# Nanobody substitutions against a MobA-like NTP transferase

The binder covers a patch of helices and loops, mixing hydrophobic and charged side chains, on a MobA-like NTP transferase domain-containing protein from a Thermoprotei archaeon. All structures and binding effects here are model predictions, and experiments might show otherwise.

Target sequence: MYSLIVLAGGFSKRLSNVFKPLVRLKNKPLIEILLSNLNELFKEIIIVVKYYEQKKAIEKTLHYKTNITYVLDDKLFEDGPLVAMYSGAKKAHYHKLFITASDYPFLSAYVVKKLLEKLSDYEAVVPIWPNGYIEPLAASYKKMPLIKYSYEALMKGERRVRAPLNYMKTYYVNVYELTYTPEIVFHNINTEKDLMLAEKIIEKFSVGSSPNHPS

Starting nanobody (VHH): QVQLQESGGGLVQAGGSLRLSCAASGGTSSLNNMGWFRQAPGKEREFVAASIKLLDLTYYADSVRGRFTISRDNAKNTVYLEMNSLKPEDTAVYYCAATRHFSLVVGEPEEYDFWGQGTQVTVSS

The predicted pose of the binder on its target:
Amino acid sequence: MYSLIVLAGGFSKRLSNVFKPLVRLKNKPLIEILLSNLNELFKEIIIVVKYYEQKKAIEKTLHYKTNITYVLDDKLFEDGPLVAMYSGAKKAHYHKLFITASDYPFLSAYVVKKLLEKLSDYEAVVPIWPNGYIEPLAASYKKMPLIKYSYEALMKGERRVRAPLNYMKTYYVNVYELTYTPEIVFHNINTEKDLMLAEKIIEKFSVGSSPNHPS
Amino acid sequence: QVQLQESGGGLVQAGGSLRLSCAASGGTSSLNNMGWFRQAPGKEREFVAASIKLLDLTYYADSVRGRFTISRDNAKNTVYLEMNSLKPEDTAVYYCAATRHFSLVVGEPEEYDFWGQGTQVTVSS
């Protein structure tokens, strides 16, 4: 059984003056799209936020009956994505975790399942691009090693999610081994440009399918 | 257990039209992606069209864009493929495919959990 951890908090989690998990793509909030992709894979869903108001905003938007647990960042550490990941991992009940953020709206359940299945021999399985960039917020982790090494990194003042990976038995899997279209699956929305590209990805397929717009 | 049954295949002359249907049964209320693939003799299975319930999207392979139209009746758990201006190169077995999860990666057969037996479409010149 698997736990899903979604990092949905942080001070700079706004896009277009909207709390980013609630930014709309084709009239659906990003976090709703992500959960719709993955809901059948996980018995437990943990959403990590920084402020109680963020929890309330997400709860109001999500109408699913569910096993969603909301977690606030551990207040002993400075703000950052590593403390959010650590805080979520501490609350998880299952040994195998998938950790992501609402800004990956196109993650496919099939790719996520592949990442979870590869975890048996490793403590972390992390997608890697040919140019060396990694996707630590679209990756699978064993709970106890992640808690240990995230805590040790936080005690040293680290804030980045990649910090514990240097101490874990990590398998870096090439994104093209996971899917033929990783540019779609791992599309990440951080800026207005990224949101426009996401709209263009959807619009390109929709425009190409319209009987009124033959190519 | 989801079961997909295609119908509507047959023989048609070039320039003609056919309508394929795929009826889903056996716990189908959660199907999100439904679509069509085709396979000609000696070739790999290729993507034709897909309908995505979440976001209400449709997608087409370049080779059929403007000629084929996919539509969906969620109340009947049925997906349709209207095929117009048919060409001899459209000759293939057409397979219905479906899955419960959302994915924009519609062209990869691995993204679909359920498959029909297929229906033959033959376009004579």
């Amino acid at each position: 059984m698997y736990s899903l951890i979604v990092l949905a908090g942080g001070f700079s989690k706004r896009l277009s003056n909207v709390f980013k998990p609630l930014v709309r793509l084709k009239n659906k909030p990003l976090i709703e799209i992500l959960l719709s992709n993955l809901n059948e894979l996980f018995k437990e869903i943990i959403i990590v936020v920084k402020y109680y108001e963020q929890k309330k905003a997400i709860e109001k938007t999500l109408h699913y009956k569910t096993n969603i647990t909301y977690v606030l960042d551990d207040k002993l550490f400075e703000d950052g994505p590593l403390v959010a990941m650590y805080s979520g991992a501490k609350k998880a009940h299952y040994h195998k975790l998938f950790i992501t953020a609402s800004d990956y709206p196109f993650l496919s359940a099939y790719v996520v399942k592949k990442l979870l299945e590869k975890l048996s021999d490793y403590e972390a399985v992390v997608p890697i691009w040919p140019n060396g960039y990694i996707e630590p917020l679209a990756a699978s982790y064993k709970k106890m090693p992640l808690i240990k090494y995230s805590y040790e990194a936080l005690m040293k003042g680290e804030r980045r999610v990649r910090a514990p990976l240097n101490y874990m038995k990590t398998y870096y899997v090439n994104v093209y081994e996971l899917t033929y279209t990783p540019e779609i699956v791992f599309h990440n929305i951080n800026t207005e440009k990224d949101l426009m590209l996401a709209e263009k990805i959807i619009e390109k397929f929709s425009v190409g399918s319209s009987p009124n717009h033959p190519s | 257990q989801v079961q997909l049954q295609e119908s509507g295949g047959g023989l048609v002359q070039a320039g003609g039209s056919l309508r394929l249907s795929c009826a889903a049964s056996g716990g189908t209320s959660s199907l999100n992606n439904m679509g069509w693939f085709r396979q000609a003799p000696g070739k790999e299975r290729e993507f034709v069209a897909a309908s995505i319930k979440l976001l209400d999207l449709t997608y087409y392979a370049d080779s059929v864009r403007g000629r084929f139209t996919i539509s969906r009746d969620n109340a009947k758990n049925t997906v349709y493929l209207e095929m117009n201006s048919l060409k001899p190169e459209d000759t293939a077995v057409y397979y219905c495919a479906a899955t419960r999860h959302f994915s924009l990666v519609v062209g990869e057969p691995e993204e679909y959990d359920f498959w029909g037996q297929g229906t033959q479409v033959t376009v004579s010149s």

Numbering is sequential along each chain, with no antibody scheme. Initially, the binder's CDR2 loop lies against target Lys28, Ile33, Ser36, Ile202 and Phe205, while CDR3 covers a neighbouring area including Asn37, Glu40, Phe106, Tyr110 and Tyr180. Each candidate is made from the working design, the best so far, and compared with it.

## Tyrosine 59 to lysine

Binder Tyr59, in CDR2, rests against target Phe205. With lysine here, the binder should bind more avidly than the starting design, according to the prediction, and the substitution is kept. Lys59 still meets Phe205, but the pose shifts: binder Ile52 reaches that ring too, and binder Asp56 forms a backbone hydrogen bond with target Gly208. The more flexible side chain may let CDR2 settle closer.

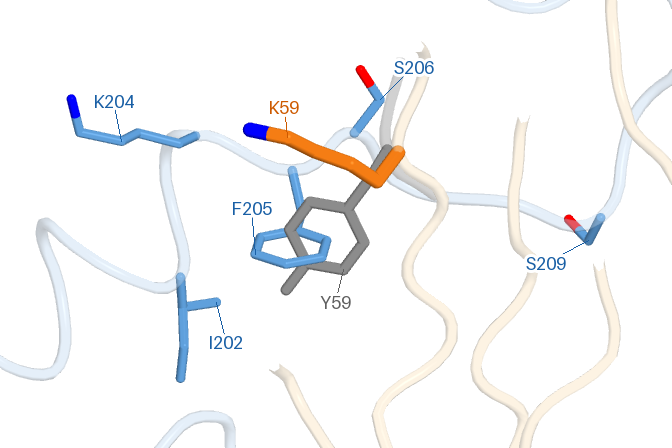
Binder tyrosine 59 (gray) to lysine (orange), with target residues including Ile202, Phe205 and Ser206 in blue. In every panel, a dashed line is a polar contact in that particular model; some don't hold up in repeat predictions, and the text doesn't count them.

## Aspartate 56 to histidine, valine 105 to asparagine

Binder Asp56 bonds to target Gly208, while binder Val105 only grazes target Thr179, Thr181, Ile184 and Val185. After these two substitutions, predicted affinity is far lower, and both are dropped. No reliable pose emerges. A disturbed CDR2 turn or a polar amide beside hydrophobic residues could be responsible.

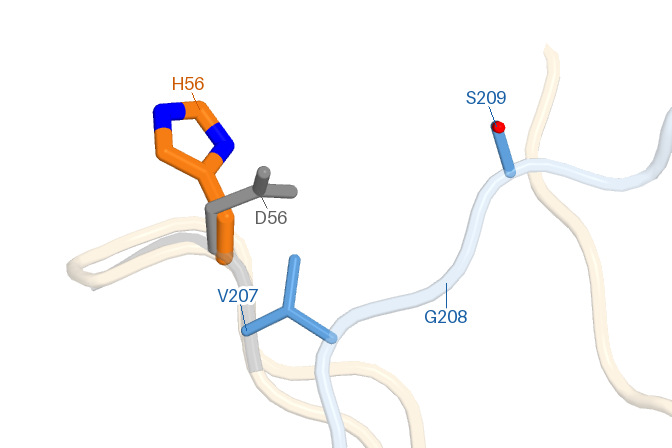
Binder aspartate 56 to histidine, beside target Val207, Gly208 and Ser209.

## Leucine 57 to tyrosine, leucine 104 to methionine

Binder Leu57 touches target Ile202 and Phe205, and binder Leu104 touches target Phe106, Ile184 and Phe205. The pair is flagged as probably far looser in predicted binding than the working design, and is discarded. The binder cannot be placed with confidence. These hydrophobic sites may need leucine's shape, though either substitution could be at fault.

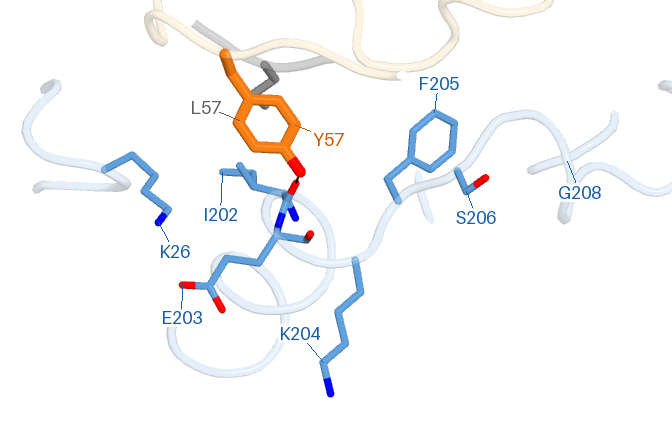
Binder leucine 57 to tyrosine, near target Lys26, Ile202 and Phe205.

## Leucine 54 to alanine, leucine 57 to aspartate

Binder Leu54 lies on target Lys28, Ile33 and Ser36, and binder Leu57 on target Ile202 and Phe205. Against the working design, this variant is predicted to bind far more weakly and is rejected. It has no dependable pose. Shrinking one leucine and putting a charge in place of the other plausibly strips CDR2 of hydrophobic support.

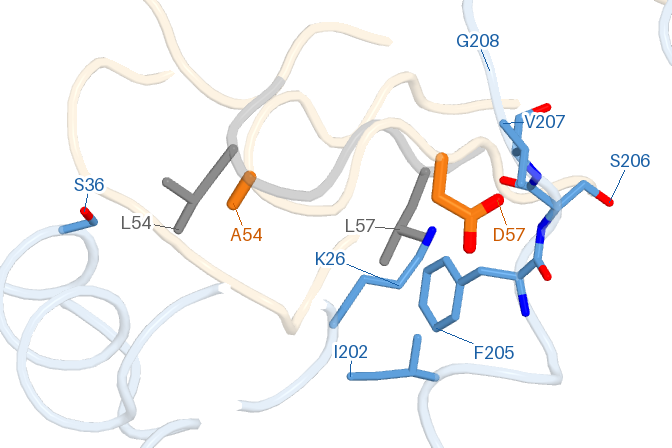
Binder leucine 54 to alanine and leucine 57 to aspartate, laid onto the earlier pose near target Ser36, Ile202 and Phe205.

## Aspartate 56 to serine

Binder Asp56 sits against target Gly208, joined backbone to backbone. Introducing serine lowers the computed affinity, so aspartate stays. Ser56 makes no lasting contact, and binder Leu54 leaves target Ser36. Serine has the same backbone groups, which suggests that the aspartate side chain helps hold the loop in its bonding shape.

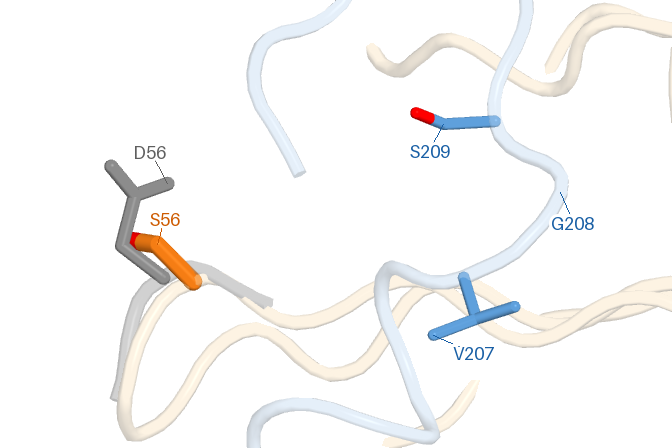
Binder aspartate 56 to serine, beside target Val207, Gly208 and Ser209.

## Leucine 55 to phenylalanine

Binder Leu55 leans on target Lys26 and Lys28. The phenylalanine mutant shows enhanced binding in the model and becomes the working design. Its ring keeps both lysines and reaches target Ile33 and Ile202, probably filling hydrophobic space between their helices. Binder Asp56 and Arg72 gain hydrogen bonds to target Ser209, while binder Glu108 loses those to target Thr179 and Tyr180, and binder Leu54 leaves target Ser36.

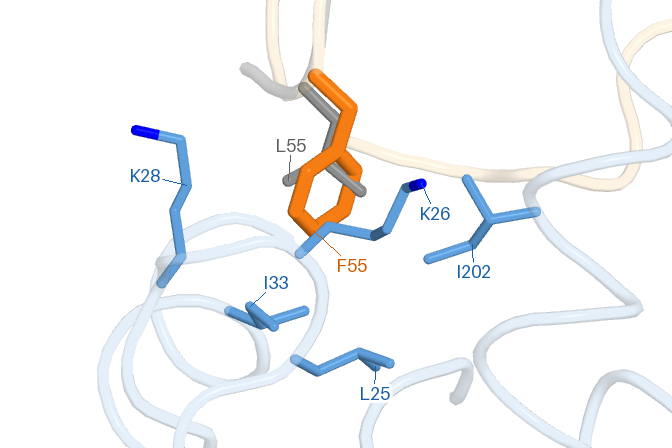
Binder leucine 55 to phenylalanine, among target Leu25, Lys26, Lys28, Ile33 and Ile202.

## Threonine 58 to isoleucine

Binder Thr58 bonds to the backbone of target Ser206 through both backbone and side chain, and touches target Ser209. With isoleucine, the binder is expected to bind about as avidly as the working design, which keeps threonine. The backbone bond survives, and new packing against target Ser206 and Gly208 may offset losing the hydroxyl and the bond from binder Arg72 to Ser209.

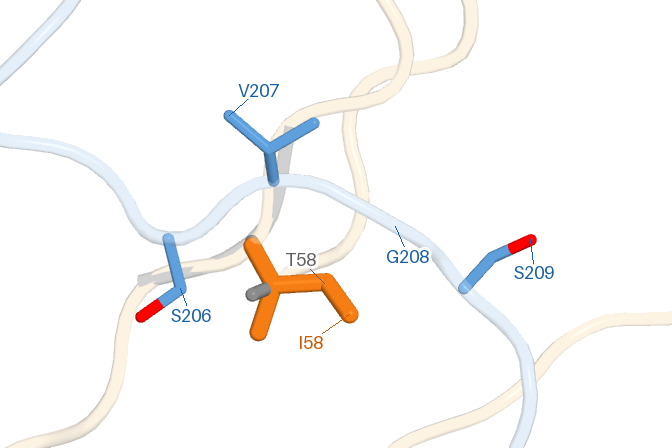
Binder threonine 58 to isoleucine, along target Ser206 to Ser209.

## Isoleucine 52 to valine, glutamate 108 to lysine

Binder Ile52 contacts target Phe205, and binder Glu108 contacts target Tyr180. After both substitutions, modelled affinity is lower, and neither is kept. The new residues retain those partners, but the pose moves and binder Asp56 and Thr58 lose their hydrogen bonds to target Ser209 and Ser206. That may explain the decline, without showing which substitution causes it.

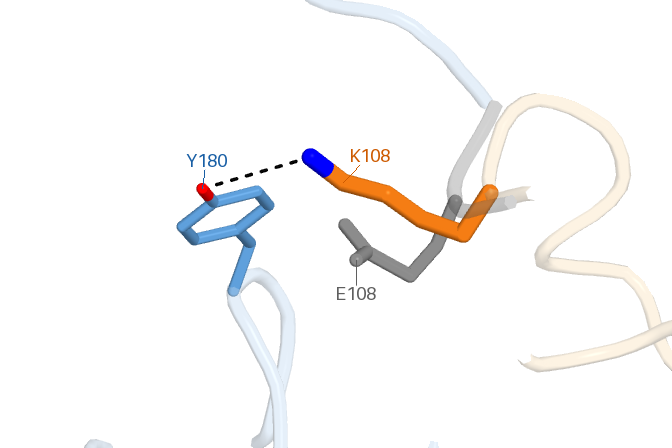
Binder glutamate 108 to lysine, beside target Tyr180.

## Phenylalanine 102 to methionine

Binder Phe102, in CDR3, nestles among target Ile33, Ser36, Asn37 and Phe106, with a backbone bond to Ser36. The prediction flags methionine as probably looser, so the working design stands. Met102 touches only Ser36, and binder His101, Leu104 and Val106 also lose contacts, although Glu108 regains its hydrogen bonds. In this setting the ring appears to brace CDR3.

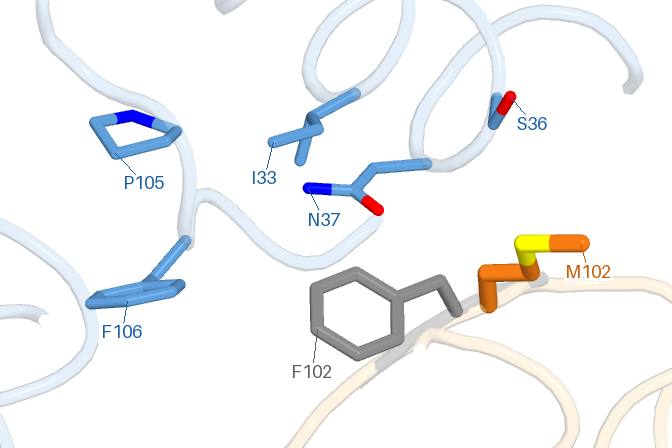
Binder phenylalanine 102 to methionine, among target Ile33, Ser36, Asn37 and Phe106.

## Glutamate 110 to tryptophan

Binder Glu110 rests on target Tyr110. The tryptophan variant and the working design are predicted to bind about equally, and glutamate stays. Trp110 also reaches target Tyr180, but the pose shifts and CDR2 loses hydrogen bonds to target Ser206 and Ser209. The gain and the losses may cancel.

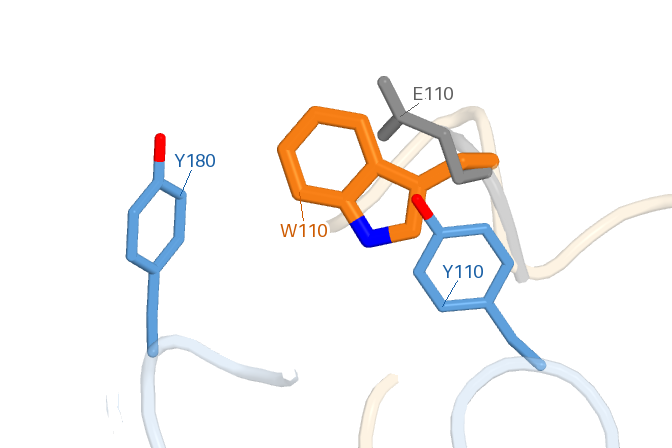
Binder glutamate 110 to tryptophan, with target Tyr110 and Tyr180.

## Arginine 100 to histidine, glutamate 108 to methionine

Binder Arg100 lies against target Glu40, and binder Glu108 against target Tyr180. Introducing the pair raises predicted affinity, and both are carried forward. His100 only brushes target Ser36 and Glu40, whereas Met108 spans target Tyr110 and Tyr180. Binder Leu54 leaves target Ile33, and the bonds to target Ser209 disappear. Methionine suits aromatic faces, but this candidate cannot apportion the credit.

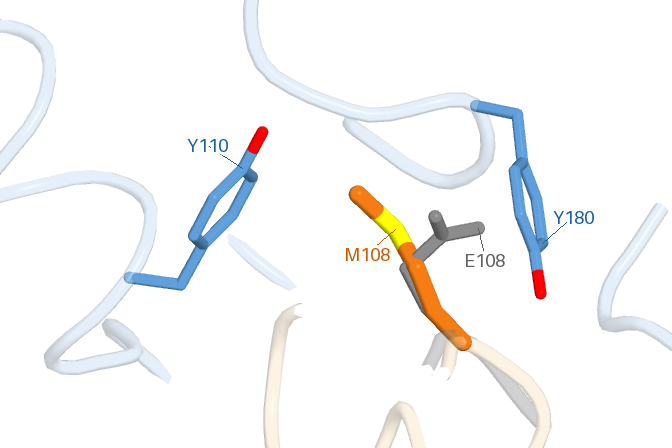
Binder glutamate 108 to methionine, with target Tyr110 and Tyr180.

## Glutamate 110 to tryptophan, alongside methionine 108

Binder Glu110 now shares target Tyr110 with binder Met108. In the tryptophan mutant, computed binding is diminished, and the substitution is dropped. Trp110 covers target Tyr110 and Tyr180, the pose shifts, and Met108 loses Tyr110. The two side chains may compete for one surface, a cost that contacts gained at target Ile33, Ser36 and Asn37 apparently fail to repay.

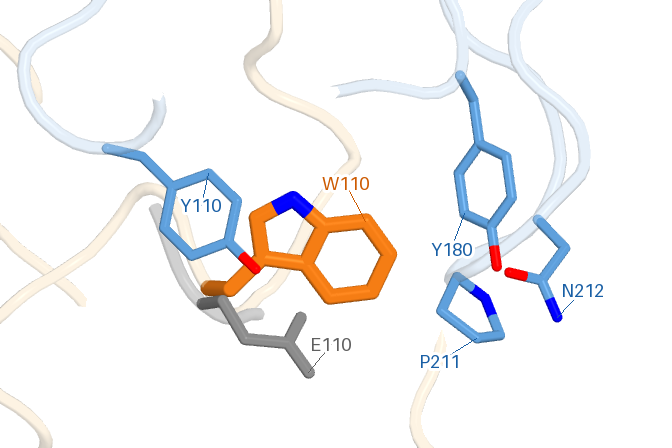
Binder glutamate 110 to tryptophan, near target Tyr110, Tyr180, Pro211 and Asn212.

## Leucine 54 to phenylalanine, phenylalanine 102 to methionine

Binder Leu54 now touches only target Lys28, while binder Phe102 meets target Ile33, Ser36, Asn37 and Phe106. With both substitutions the binder is expected to bind more avidly, and it becomes the working design.

Phe54 spreads over target Lys28, Glu32, Ile33 and Ser36. Met102 touches Ser36 and Asn37 and makes a backbone bond to Ser36, while binder Leu57 and Leu104 lose target Ile202 and Ile184, respectively. Since Met102 alone is unfavorable in the earlier setting, the new ring plausibly compensates by covering Ile33 from CDR2.

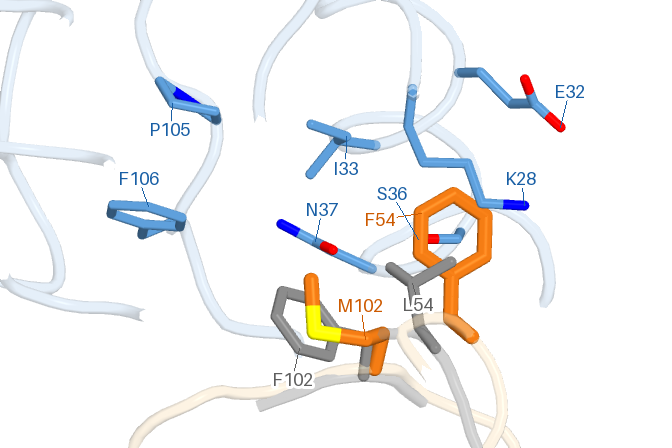
Binder leucine 54 to phenylalanine and phenylalanine 102 to methionine, around target Lys28, Glu32, Ile33, Ser36 and Asn37.

## Histidine 100 to arginine, glutamate 110 to tryptophan

Binder His100 now sits against target Glu40, and binder Glu110 against target Tyr110. After these substitutions, predicted affinity is far lower, and both are rejected. Arg100 keeps Glu40, and Trp110 keeps Tyr110 while adding target Tyr180. The contacts do not explain the large loss.

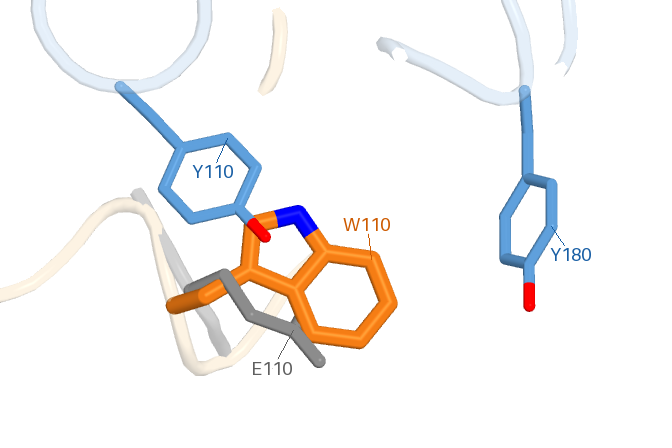
Binder glutamate 110 to tryptophan, beside target Tyr110 and Tyr180.

## Threonine 58 to isoleucine, lysine 59 to glycine

Binder Thr58 hydrogen-bonds to target Ser206, and binder Lys59 lies along target Phe205. Compared with the working design, the variant is modelled as binding more weakly and is set aside. Ile58 keeps the backbone bond and touches target Gly208, but Gly59 hardly reaches Phe205. Given the earlier neutral result for isoleucine, glycine's lost packing and added flexibility are the likelier cause.

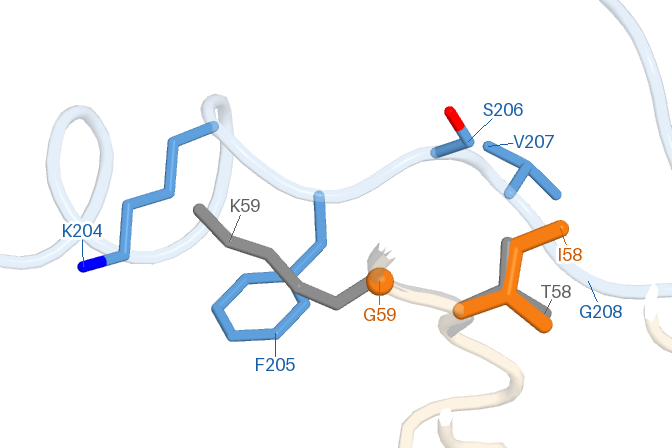
Binder threonine 58 to isoleucine and lysine 59 to glycine, along target Lys204 to Gly208.

## Glutamate 110 to tryptophan, with phenylalanine 54 and histidine 100

Binder Glu110, resting on target Tyr110, is here replaced alone. Introducing tryptophan lowers the expected affinity, so glutamate remains. Trp110 adds target Tyr180 and the pose shifts: binder Lys59 bonds to the backbone of target Glu203, while binder Leu104 leaves target Phe205. The bulky ring seems to unsettle distant packing. The loss is larger when Arg100 accompanies it, suggesting that histidine suits position 100 better.

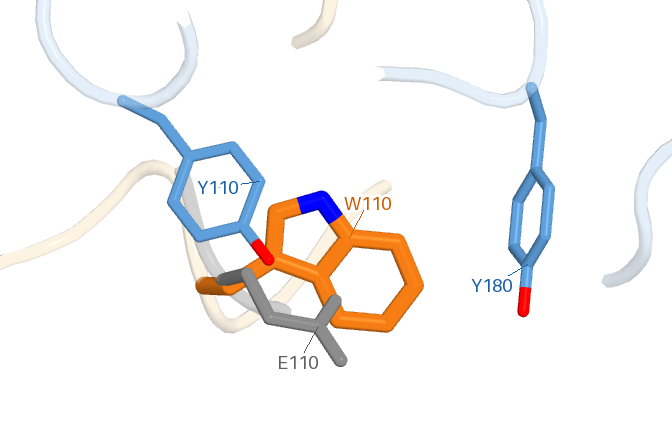
Binder glutamate 110 to tryptophan, next to target Tyr110 and Tyr180.

## Phenylalanine 54 to leucine

Binder Phe54 covers target Lys28, Glu32, Ile33 and Ser36. In the leucine mutant, predicted binding is greatly diminished, and phenylalanine is retained. No trustworthy pose is found. This single reversal shows how much the modelled interface depends on Phe54 when Met102 is present, probably because this helix needs a ring from either position 54 or 102.

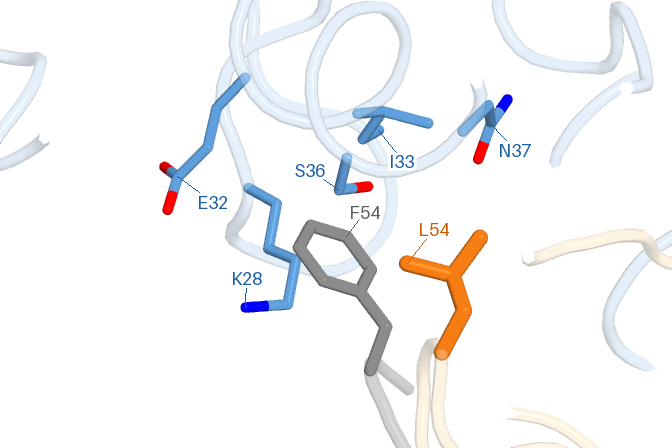
Binder phenylalanine 54 to leucine, with target Lys28, Glu32, Ile33, Ser36 and Asn37.

## The resulting design

The best design overall comes from the candidate pairing Phe54 with Met102, and it also carries Phe55, Lys59, His100 and Met108. It is predicted to bind far better than the starting nanobody, with a confidently modelled interface.

Final sequence: QVQLQESGGGLVQAGGSLRLSCAASGGTSSLNNMGWFRQAPGKEREFVAASIKFFDLTKYADSVRGRFTISRDNAKNTVYLEMNSLKPEDTAVYYCAATHHMSLVVGMPEEYDFWGQGTQVTVSS

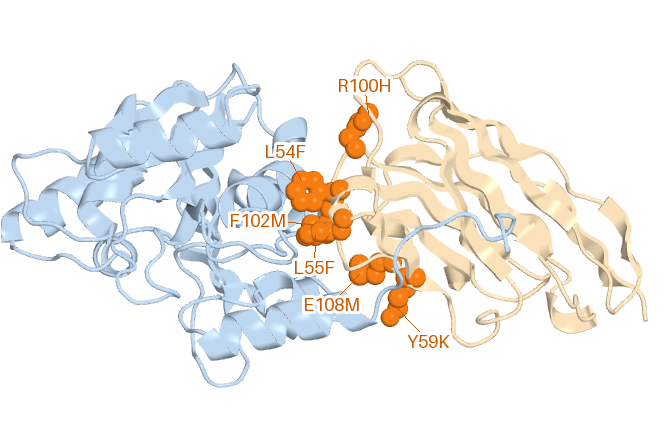
The whole final complex, with the target pale blue, the binder pale orange and side chains that differ from the start as orange spheres.

## What this target wants from a binder

The predictions favor aromatic rings at binder positions 54 and 55, covering target Lys28 and Ile33 and bridging to Ile202. Methionine at binder position 102 is favored only in company with Phe54. Around target Phe205, they favor the aliphatic packing of binder Ile52, Leu57, Lys59, Leu104 and Val106. Binder Asp56 and Thr58 hold the backbone of target Gly208 and Ser206; position 56 prefers aspartate, while 58 tolerates isoleucine.

In CDR3, the favored combination is histidine at 100 beside target Glu40, methionine at 108 across target Tyr110 and Tyr180, and glutamate at 110. Binder His101 and Glu111 add hydrogen bonds to target Asn37 and Ser108, though alternatives there are untested.

The predictions argue against tryptophan at binder position 110, which adds local contact without ever improving the design. They also caution against small or polar replacements for the binder's hydrophobic residues at 54, 57 and 105, and against glycine at 59, although that evidence comes from paired substitutions.